Client: The target is a DUF6894 domain-containing protein from Bradyrhizobium.

Target sequence: MARYYFDTHNGKLVRDDVGIECDSFQSVRAQAAAGLADFARDIVPSAKWREMAIRVRDDQGKPVMQAILRFEIRQP

Starting nanobody: QVQLQESGGGLVQAGGSLRLSCAASGTSLSLYAVGWYRQAPGKERELVASITKEGGTNYADSVKGRFTISRDNAKNTVYLQMNSLKPEDTAVYYCAVARRWLLRGAEDVDYWGQGTQVTVSS

A model of the two together, with the target as the first chain:
């Protein structure tokens, strides 16, 4: 088990001061993916573009992963 | 309709242990972030422990190393194992669930249990 901190960007930066205990790096990936999926539920119908991200830090503050979701409507 | 039933509270001497259970009906708990909150007299409800649907956990600093949150998918139940109990742990404990990725504040909760009293005597 190790603690990881999940800073989120969904219109603004929200720093994670609490963290989540994860038992593997695969679990860290699952948390980041779940967070982005949760943000995607809130994309409004009029949006043409959105970028949402989760940046993961270890207990020493070092970045270890970044997950990014980009939504874009394009005309052919 | 989601319903939550807590059990396992009671009176225990300092240094003792209790295991709280939160059984859900009307849904699968695997679809929710689940948390345990507590409220002591004259204080606000505070998050004690939580588990995401992906199994990530967090704990309040005051309970780290003493409390463990876990789940049993076969029984649709989440547990709080409370060891090395102190008089300051005395409170009503509430099970809570949310459809969001994780629980943060009480305002994020979709459904609350009725609460179970835990009393730790000196």
């Amino acid at each position: 088990m190790a603690r990881y901190y999940f800073d989120t960007h969904n219109g603004k930066l929200v720093r994670d001061d609490v963290g989540i205990e994860c038992d593997s790096f695969q679990s860290v990936r699952a948390q980041a993916a779940a967070g982005l999926a949760d943000f995607a539920r809130d994309i409004v119908p009029s949006a043409k573009w959105r970028e949402m991200a989760i940046r993961v830090r270890d207990d020493q503050g070092k970045p270890v992963m970044q997950a990014i979701l980009r939504f874009e409507i394009r005309q052919p | 309709q989601v319903q939550l039933q807590e059990s396992g509270g009671g009176l225990v001497q300092a240094g003792g242990s209790l295991r709280l259970s939160c059984a859900a009906s009307g849904t699968s708990l695997s679809l929710y972030a689940v948390g345990w909150y507590r409220q002591a007299p004259g204080k606000e409800r505070e998050l004690v422990a939580s588990i995401t649907k992906e199994g990530g956990t967090n704990y309040a600093d005051s309970v780290k190393g003493r409390f463990t949150i876990s789940r049993d998918n076969a029984k649709n139940t989440v547990y709080l194992q409370m060891n090395s109990l102190k008089p300051e742990d005395t409170a009503v404990y509430y099970c809570a669930v949310a459809r969001r990725w994780l629980l943060r504040g009480a305002e994020d909760v979709d459904y609350w249990g009725q609460g179970t009293q835990v009393t730790v005597s000196s």

Consultant: The structures and binding effects here, however plausible, are computed rather than measured.

Client: Numbering each chain sequentially, take tyrosine in place of binder Glu54 and phenylalanine in place of Trp101. Glu54 touches target Ala30 and Ala34. Trp101 lies against target Phe6, Ile20, Ala34, Gly35, Asp38 and Ile54, and hydrogen-bonds to Gln31. Is that a predicted gain or loss for binding?

Consultant: A loss, with no reliable placement on the target. Phenylalanine is smaller and lacks tryptophan's hydrogen-bond donor, which may matter. The starting design remains the template, our best so far.

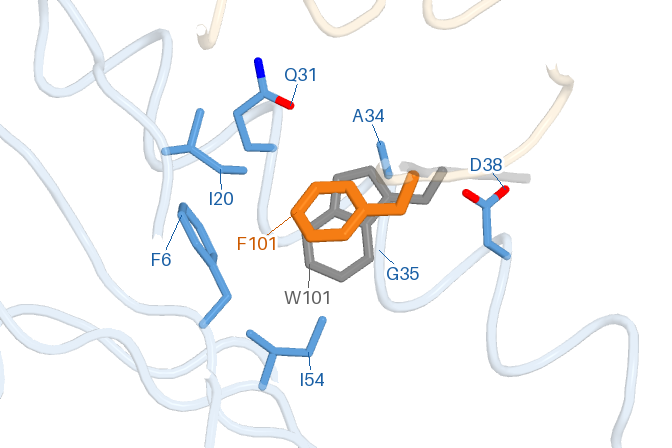
Phenylalanine (orange) in place of binder Trp101 (gray), near target Phe6, Ile20 and Gln31 (blue). In every panel, a dashed line is a polar contact in that particular model; the text follows the consensus of the predictions, so the two can differ.

Client: Keep that phenylalanine in place of Trp101, with glutamate in place of Lys53, which has no stable contact. Is complex formation favoured in the predictions?

Consultant: Disfavoured, and the docking is uncertain. The shared phenylalanine is suspect, though never tested alone.

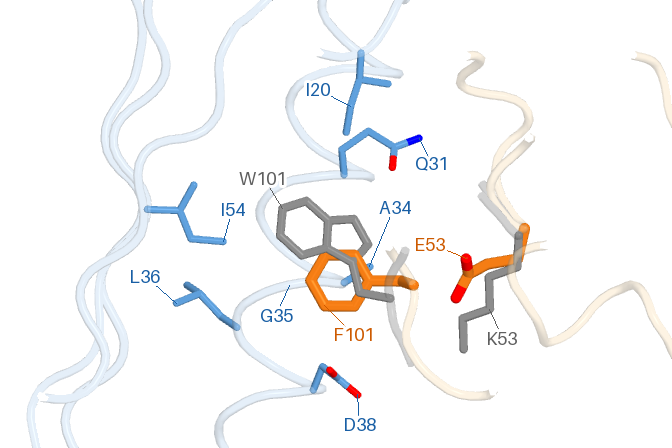
Glu53 and Phe101, overlaid on the template's pose near target Gln31 and Ala34.

Client: With asparagine in place of Glu54 and leucine in place of Trp101, both facing the target's helix, does predicted binding improve?

Consultant: No, it declines, with no dependable complex. Leucine probably cannot cover the surface that tryptophan's flat rings do.

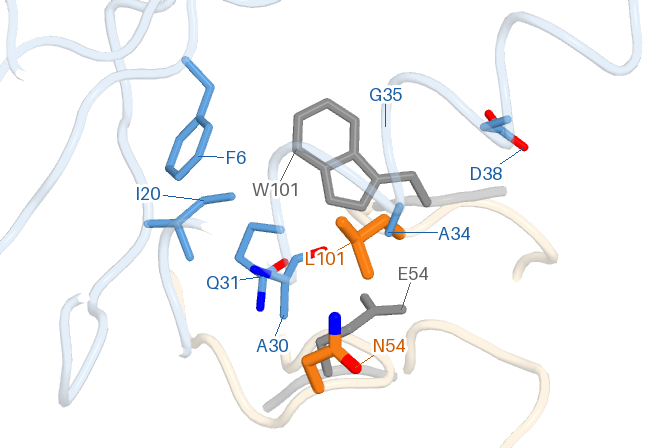
Asn54 and Leu101, overlaid on the template's pose near target Ala30 and Ala34.

Client: Try valine in place of Leu102, which touches target Ile20, and tyrosine in place of Arg104, which has no lasting partner. Is this mutant expected to hold more tightly?

Consultant: Seemingly not; its grip stays similar, so the template stands. Val102 keeps target Ile20, while Tyr104 hydrogen-bonds to Asp16 and touches Val18. Binder Trp101 loses its bonds to target Gln31, so gains and losses may cancel.

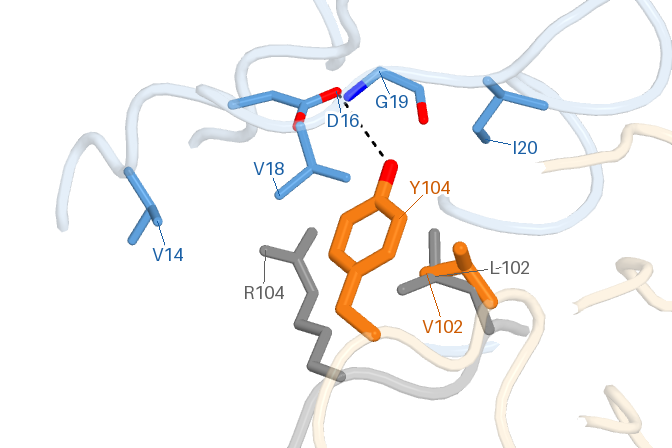
Val102 and Tyr104 near target Asp16, Val18 and Ile20.

Client: Would arginine in place of Gly55, which grazes target Gln31, and isoleucine in place of the unengaged Arg104 be a computed gain or loss?

Consultant: A loss, leaving the binding position unclear. Arginine may crowd a turn suited to glycine, but isoleucine could also be responsible.

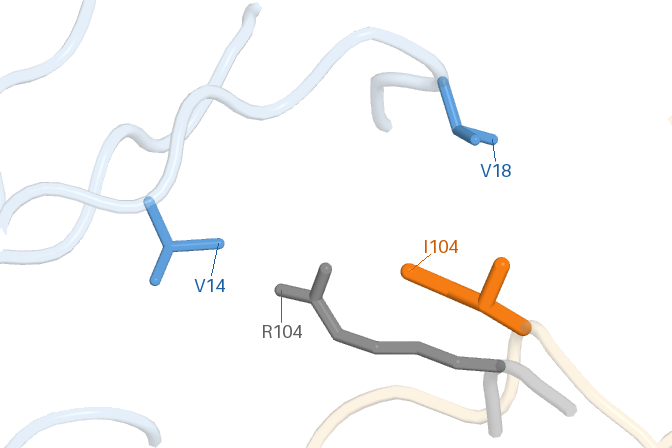
Ile104 near target Val14 and Val18.

Client: Next come aspartate in place of Gly56, which brushes target Ile20, Glu21 and Gln31, and glycine in place of Arg99, whose backbone bonds to target Arg41. Do the predictions favour the complex?

Consultant: They disfavour it and settle on no convincing arrangement. Aspartate may repel target Glu21, and glycine may loosen the binder's CDR3 loop.

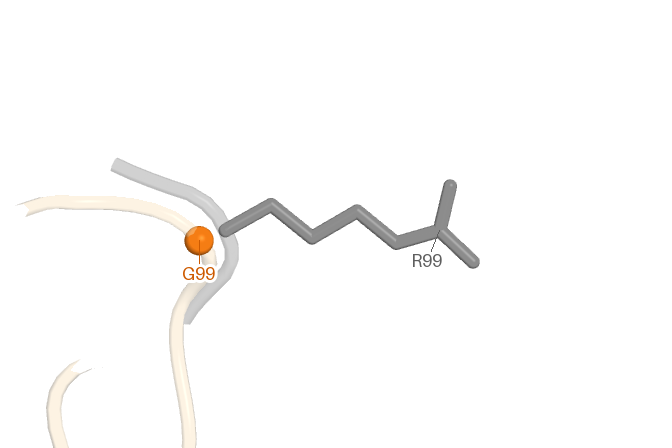
Gly99, overlaid on the template's pose, with no target residue close enough to draw.

Client: Thr52 hydrogen-bonds to target Gln31. Does modelled binding improve with lysine in place of Thr52 and, again, tyrosine in place of Arg104?

Consultant: No, it declines, and the placement is unreliable. That tyrosine was tolerated earlier, so I suspect lysine is too long for this site.

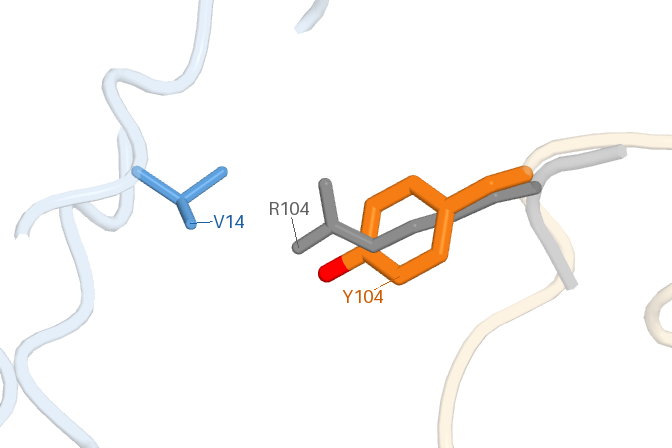
Tyr104, overlaid on the template's pose near target Val14.

Client: Consider valine in place of both Arg100, which forms a salt bridge with target Asp38, and Trp101, with its broad contact. Is the predicted hold tighter?

Consultant: Seemingly not; it loosens, and no credible complex emerges. Valine supplies neither the charge nor the broad surface, which probably both matter.

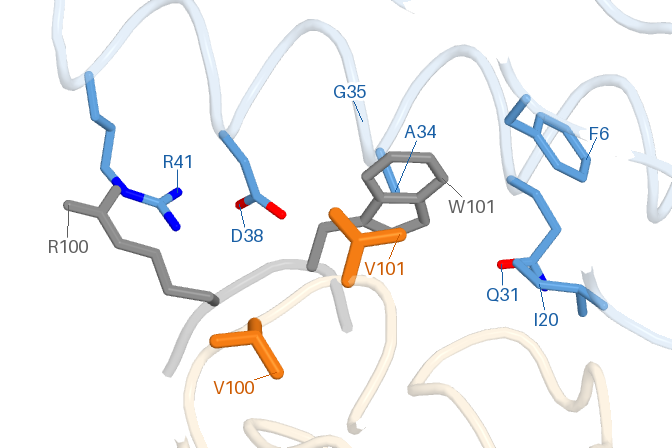
Val100 and Val101 near target Gly35, Asp38 and Arg41.

Client: What about histidine in place of both Lys53, which lacks a steady partner, and Leu102, against target Ile20: a predicted gain or loss?

Consultant: A large gain, and this mutant becomes the template. His102 keeps target Ile20, adds Val18 and Gly19, and hydrogen-bonds to Asp16. Binder Leu47 also reaches target Val18, and binder Asn58 reaches Arg3. His53 only skims target Ala34, so His102 seems the likelier contributor, its polar ring suiting a partly greasy, partly acidic patch.

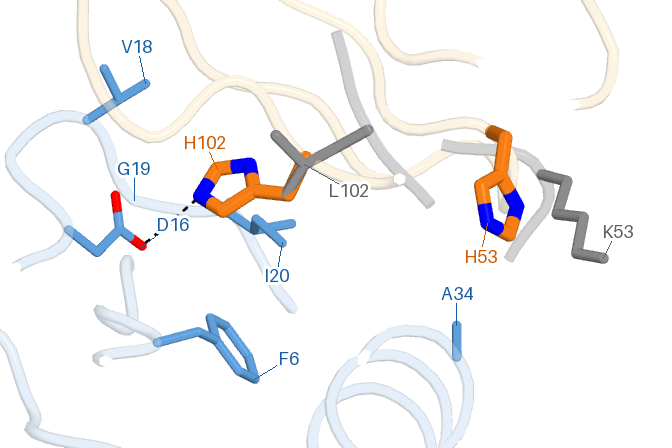
His53 and His102 near target Asp16, Val18, Ile20 and Ala34.

Client: Thr57 pairs backbones with target Glu21, and Arg100 now bridges target Asp38 and Asp42 and touches Phe39. Do serine in place of Thr57 and methionine in place of Arg100 favour the modelled complex?

Consultant: They strongly disfavour it, leaving no trustworthy docking. Serine could keep a backbone bond, so the lost positive charge is the likelier cause.

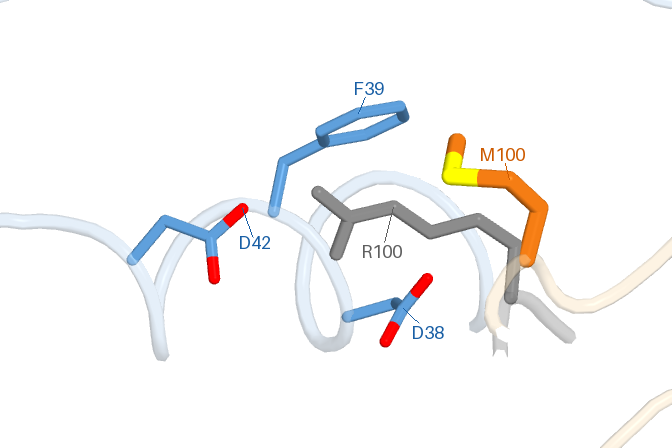
Met100, overlaid on the template's pose near target Asp38, Phe39 and Asp42.

Client: Does predicted binding improve with glutamate in place of both Thr52, now against target Ile20, and Gly56, which grazes Ile20 and Gln31?

Consultant: No, it declines sharply, without a clear position. Bulk and negative charge probably fit poorly beside the target's hydrophobic Ile20 and acidic Glu21.

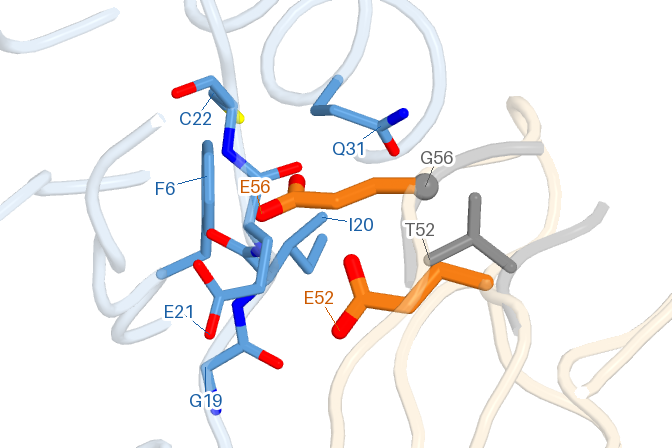
Glu52 and Glu56, overlaid on the template's pose near target Ile20 and Glu21.

Client: Take tryptophan in place of Tyr59, whose backbone bonds to target Arg3, and serine in place of Leu103, which skims target Asp16 and Val18. Is a tighter hold expected?

Consultant: Seemingly not; it loosens greatly, and the docking is doubtful. The old contacts don't explain this, though either edit might disturb the binder's own packing.

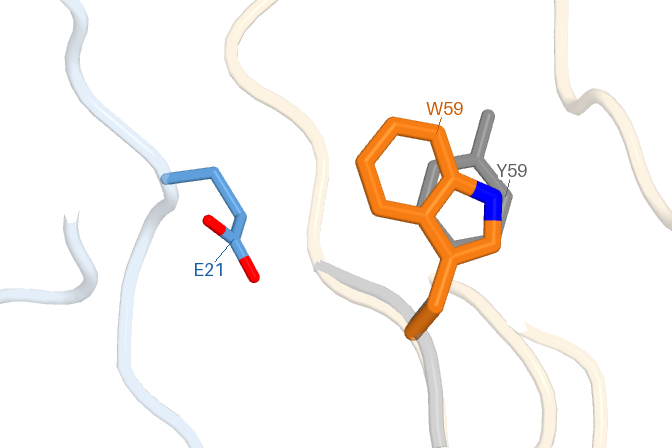
Trp59, overlaid on the template's pose near target Glu21.

Client: Would glutamate in place of Ser50, which brushes target Val18, and glutamine in place of the salt-bridging Arg100 be a computed gain or loss?

Consultant: A large loss, with no reliable complex. Both edits make the binder more negative, which probably suits this acidic surface badly.

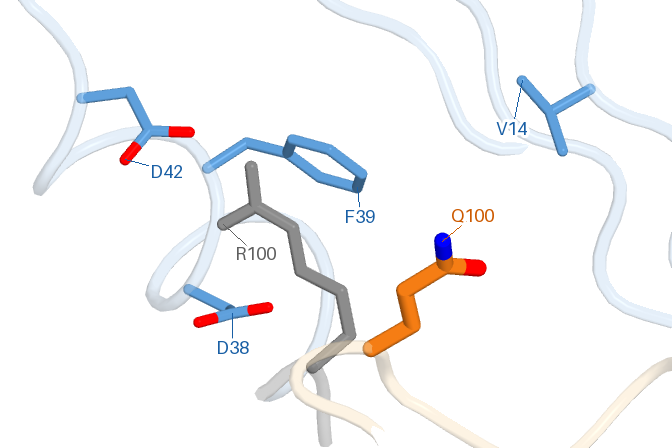
Gln100, overlaid on the template's pose near target Asp38 and Asp42.

Client: Arg104 now hydrogen-bonds to target Thr8, touches Val14 and Asp16, and pairs backbones with Asp17 and Val18. Is the predicted complex favoured by leucine in place of Arg104, with phenylalanine in place of Tyr59, beside target Arg3?

Consultant: Favoured, and both edits enter the template. Phe59 keeps the backbone bond to target Arg3. Leu104 retains target Val14, Asp16 and Asp17 but drops the other bonds. Leucine may suit the greasy Val14, though the contacts don't really explain the gain.

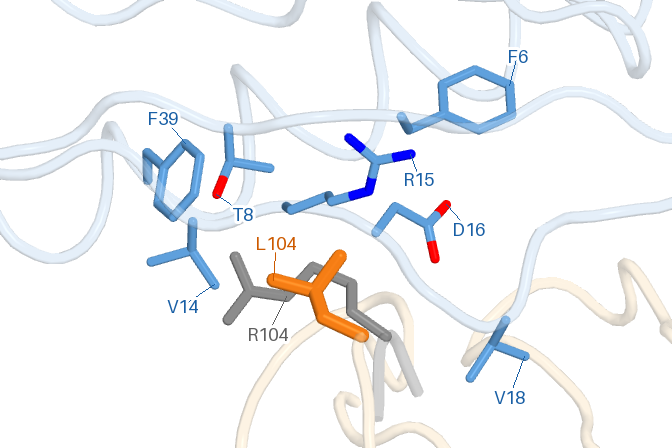
Leu104 near target Thr8, Val14 and Asp16.

Client: Asn58 hydrogen-bonds to target Arg3 and Val18, while Trp101 covers target Phe6, Ala34, Gly35, Asp38 and Ile54. Do valine in place of Asn58 and lysine in place of Trp101 improve modelled binding?

Consultant: No, it falls steeply, and the placement is uncertain. Valine has no side-chain hydrogen bonds to offer, and lysine probably sits badly on a largely nonpolar patch.

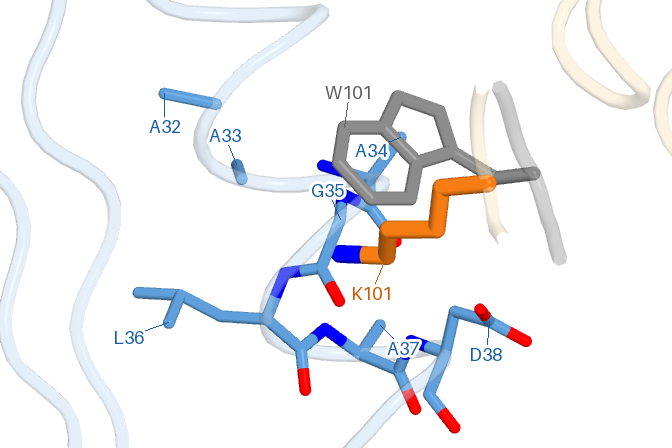
Lys101, overlaid on the template's pose near target Ala34, Gly35 and Asp38.

Client: Try phenylalanine in place of Leu104, against target Val14 and Asp16, and glutamate in place of Asp108, which grazes Val14. Is the predicted grip tighter?

Consultant: Seemingly yes, making this the template. Phe104 keeps leucine's contacts and adds target Thr8, while Glu108 rests against target Val14. Both larger side chains may fill space better, and the credit cannot be divided.

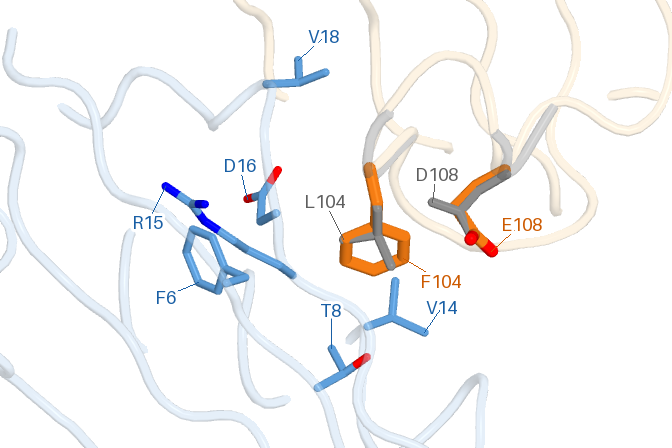
Phe104 and Glu108 near target Thr8, Val14 and Asp16.

Client: Would methionine in place of Leu103, which brushes target Asp16 and Val18, and isoleucine in place of Phe104, spanning target Thr8, Val14 and Asp16, be a predicted gain or loss?

Consultant: A large loss. Met103 skims target Val18, while Ile104 only grazes the target's loop and loses the backbone bond to Asp17. Binder Glu108 also leaves target Val14. Branching next to the backbone may keep isoleucine from settling in.

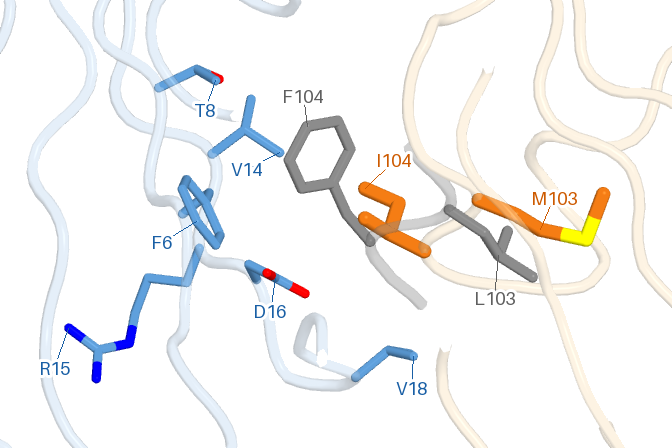
Met103 and Ile104 near target Val14, Asp16 and Val18.

Client: Do the predictions favour lysine in place of Leu31, which grazes target Arg41, with valine in place of Phe104 on that same loop?

Consultant: They strongly disfavour it. Lys31 finds no steady partner. Val104 keeps target Asp16 and Asp17 but loses Thr8 and Val14, and binder Arg100 loses its salt bridges. Valine is probably too short, though lysine could also repel target Arg41.

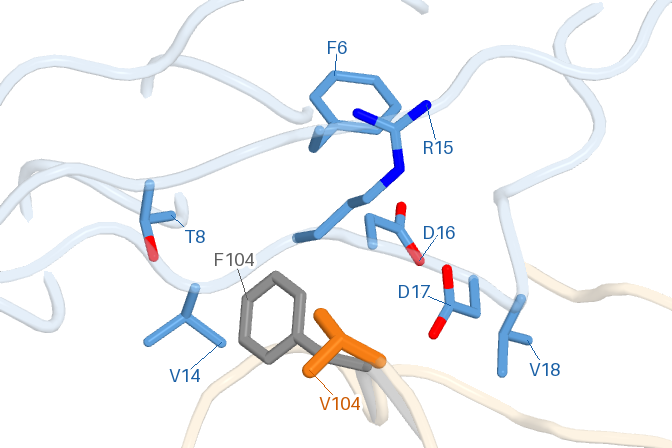
Val104 near target Thr8, Val14, Asp16 and Asp17.

Client: Thr57 pairs with target Glu21, and Trp101 now also reaches target Thr8 and Phe39. Does computed binding improve with histidine in place of Thr57 and valine in place of Trp101?

Consultant: No, it declines sharply, with no dependable docking. Valine probably leaves much of tryptophan's site empty, though histidine may contribute.

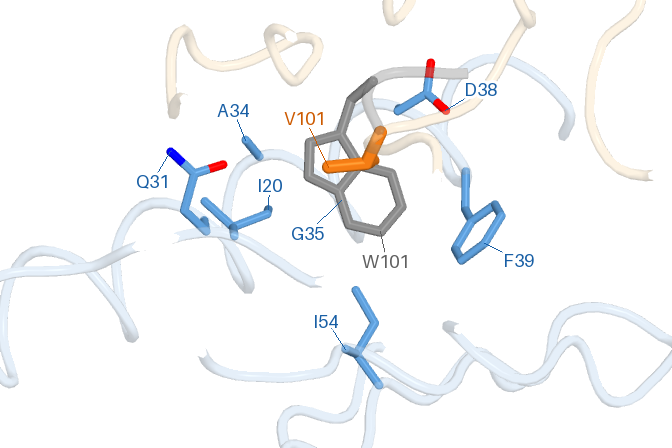
Val101, overlaid on the template's pose near target Gly35, Asp38 and Phe39.

Client: Which design is best overall?

Consultant: The template carrying His53, Phe59, His102, Phe104 and Glu108. It is predicted to bind far better than the start, with a confidently modelled interface.

Its sequence: QVQLQESGGGLVQAGGSLRLSCAASGTSLSLYAVGWYRQAPGKERELVASITHEGGTNFADSVKGRFTISRDNAKNTVYLQMNSLKPEDTAVYYCAVARRWHLFGAEEVDYWGQGTQVTVSS

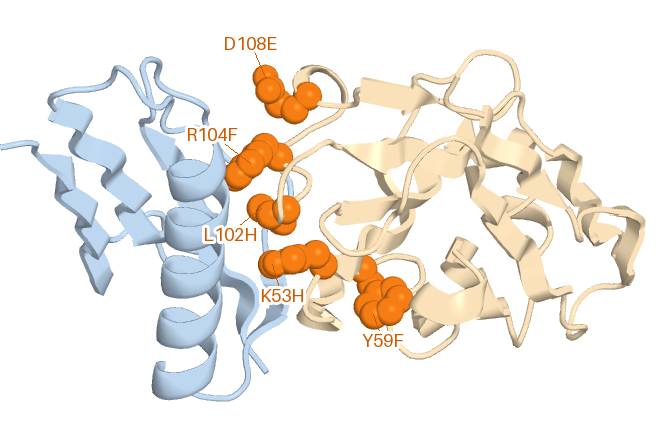
The whole final complex, target pale blue and binder pale orange, with changed side chains as orange spheres.

Client: What does this target want from a binder?

Consultant: The predictions favour an interface centred on CDR3. They keep arginine at binder position 100 for target Asp38 and Asp42, and tryptophan at 101 across the target's helix and neighbouring strands. They favour histidine at 102, touching target Val18 and Ile20 while bonding to Asp16, and a broad hydrophobic ring at 104 over target Thr8 and Val14, with binder Glu108 alongside. In CDR2, binder Thr52 meets target Ile20, Thr57 pairs backbones with Glu21, and Asn58 and Phe59 bond to Arg3.

They disfavour mutants that replace Trp101, neutralise Arg100, put valine or isoleucine at 104, or bring long or charged side chains to binder positions 50, 52, 55 and 56. Since every edit came with a partner, these single-position preferences remain inferences.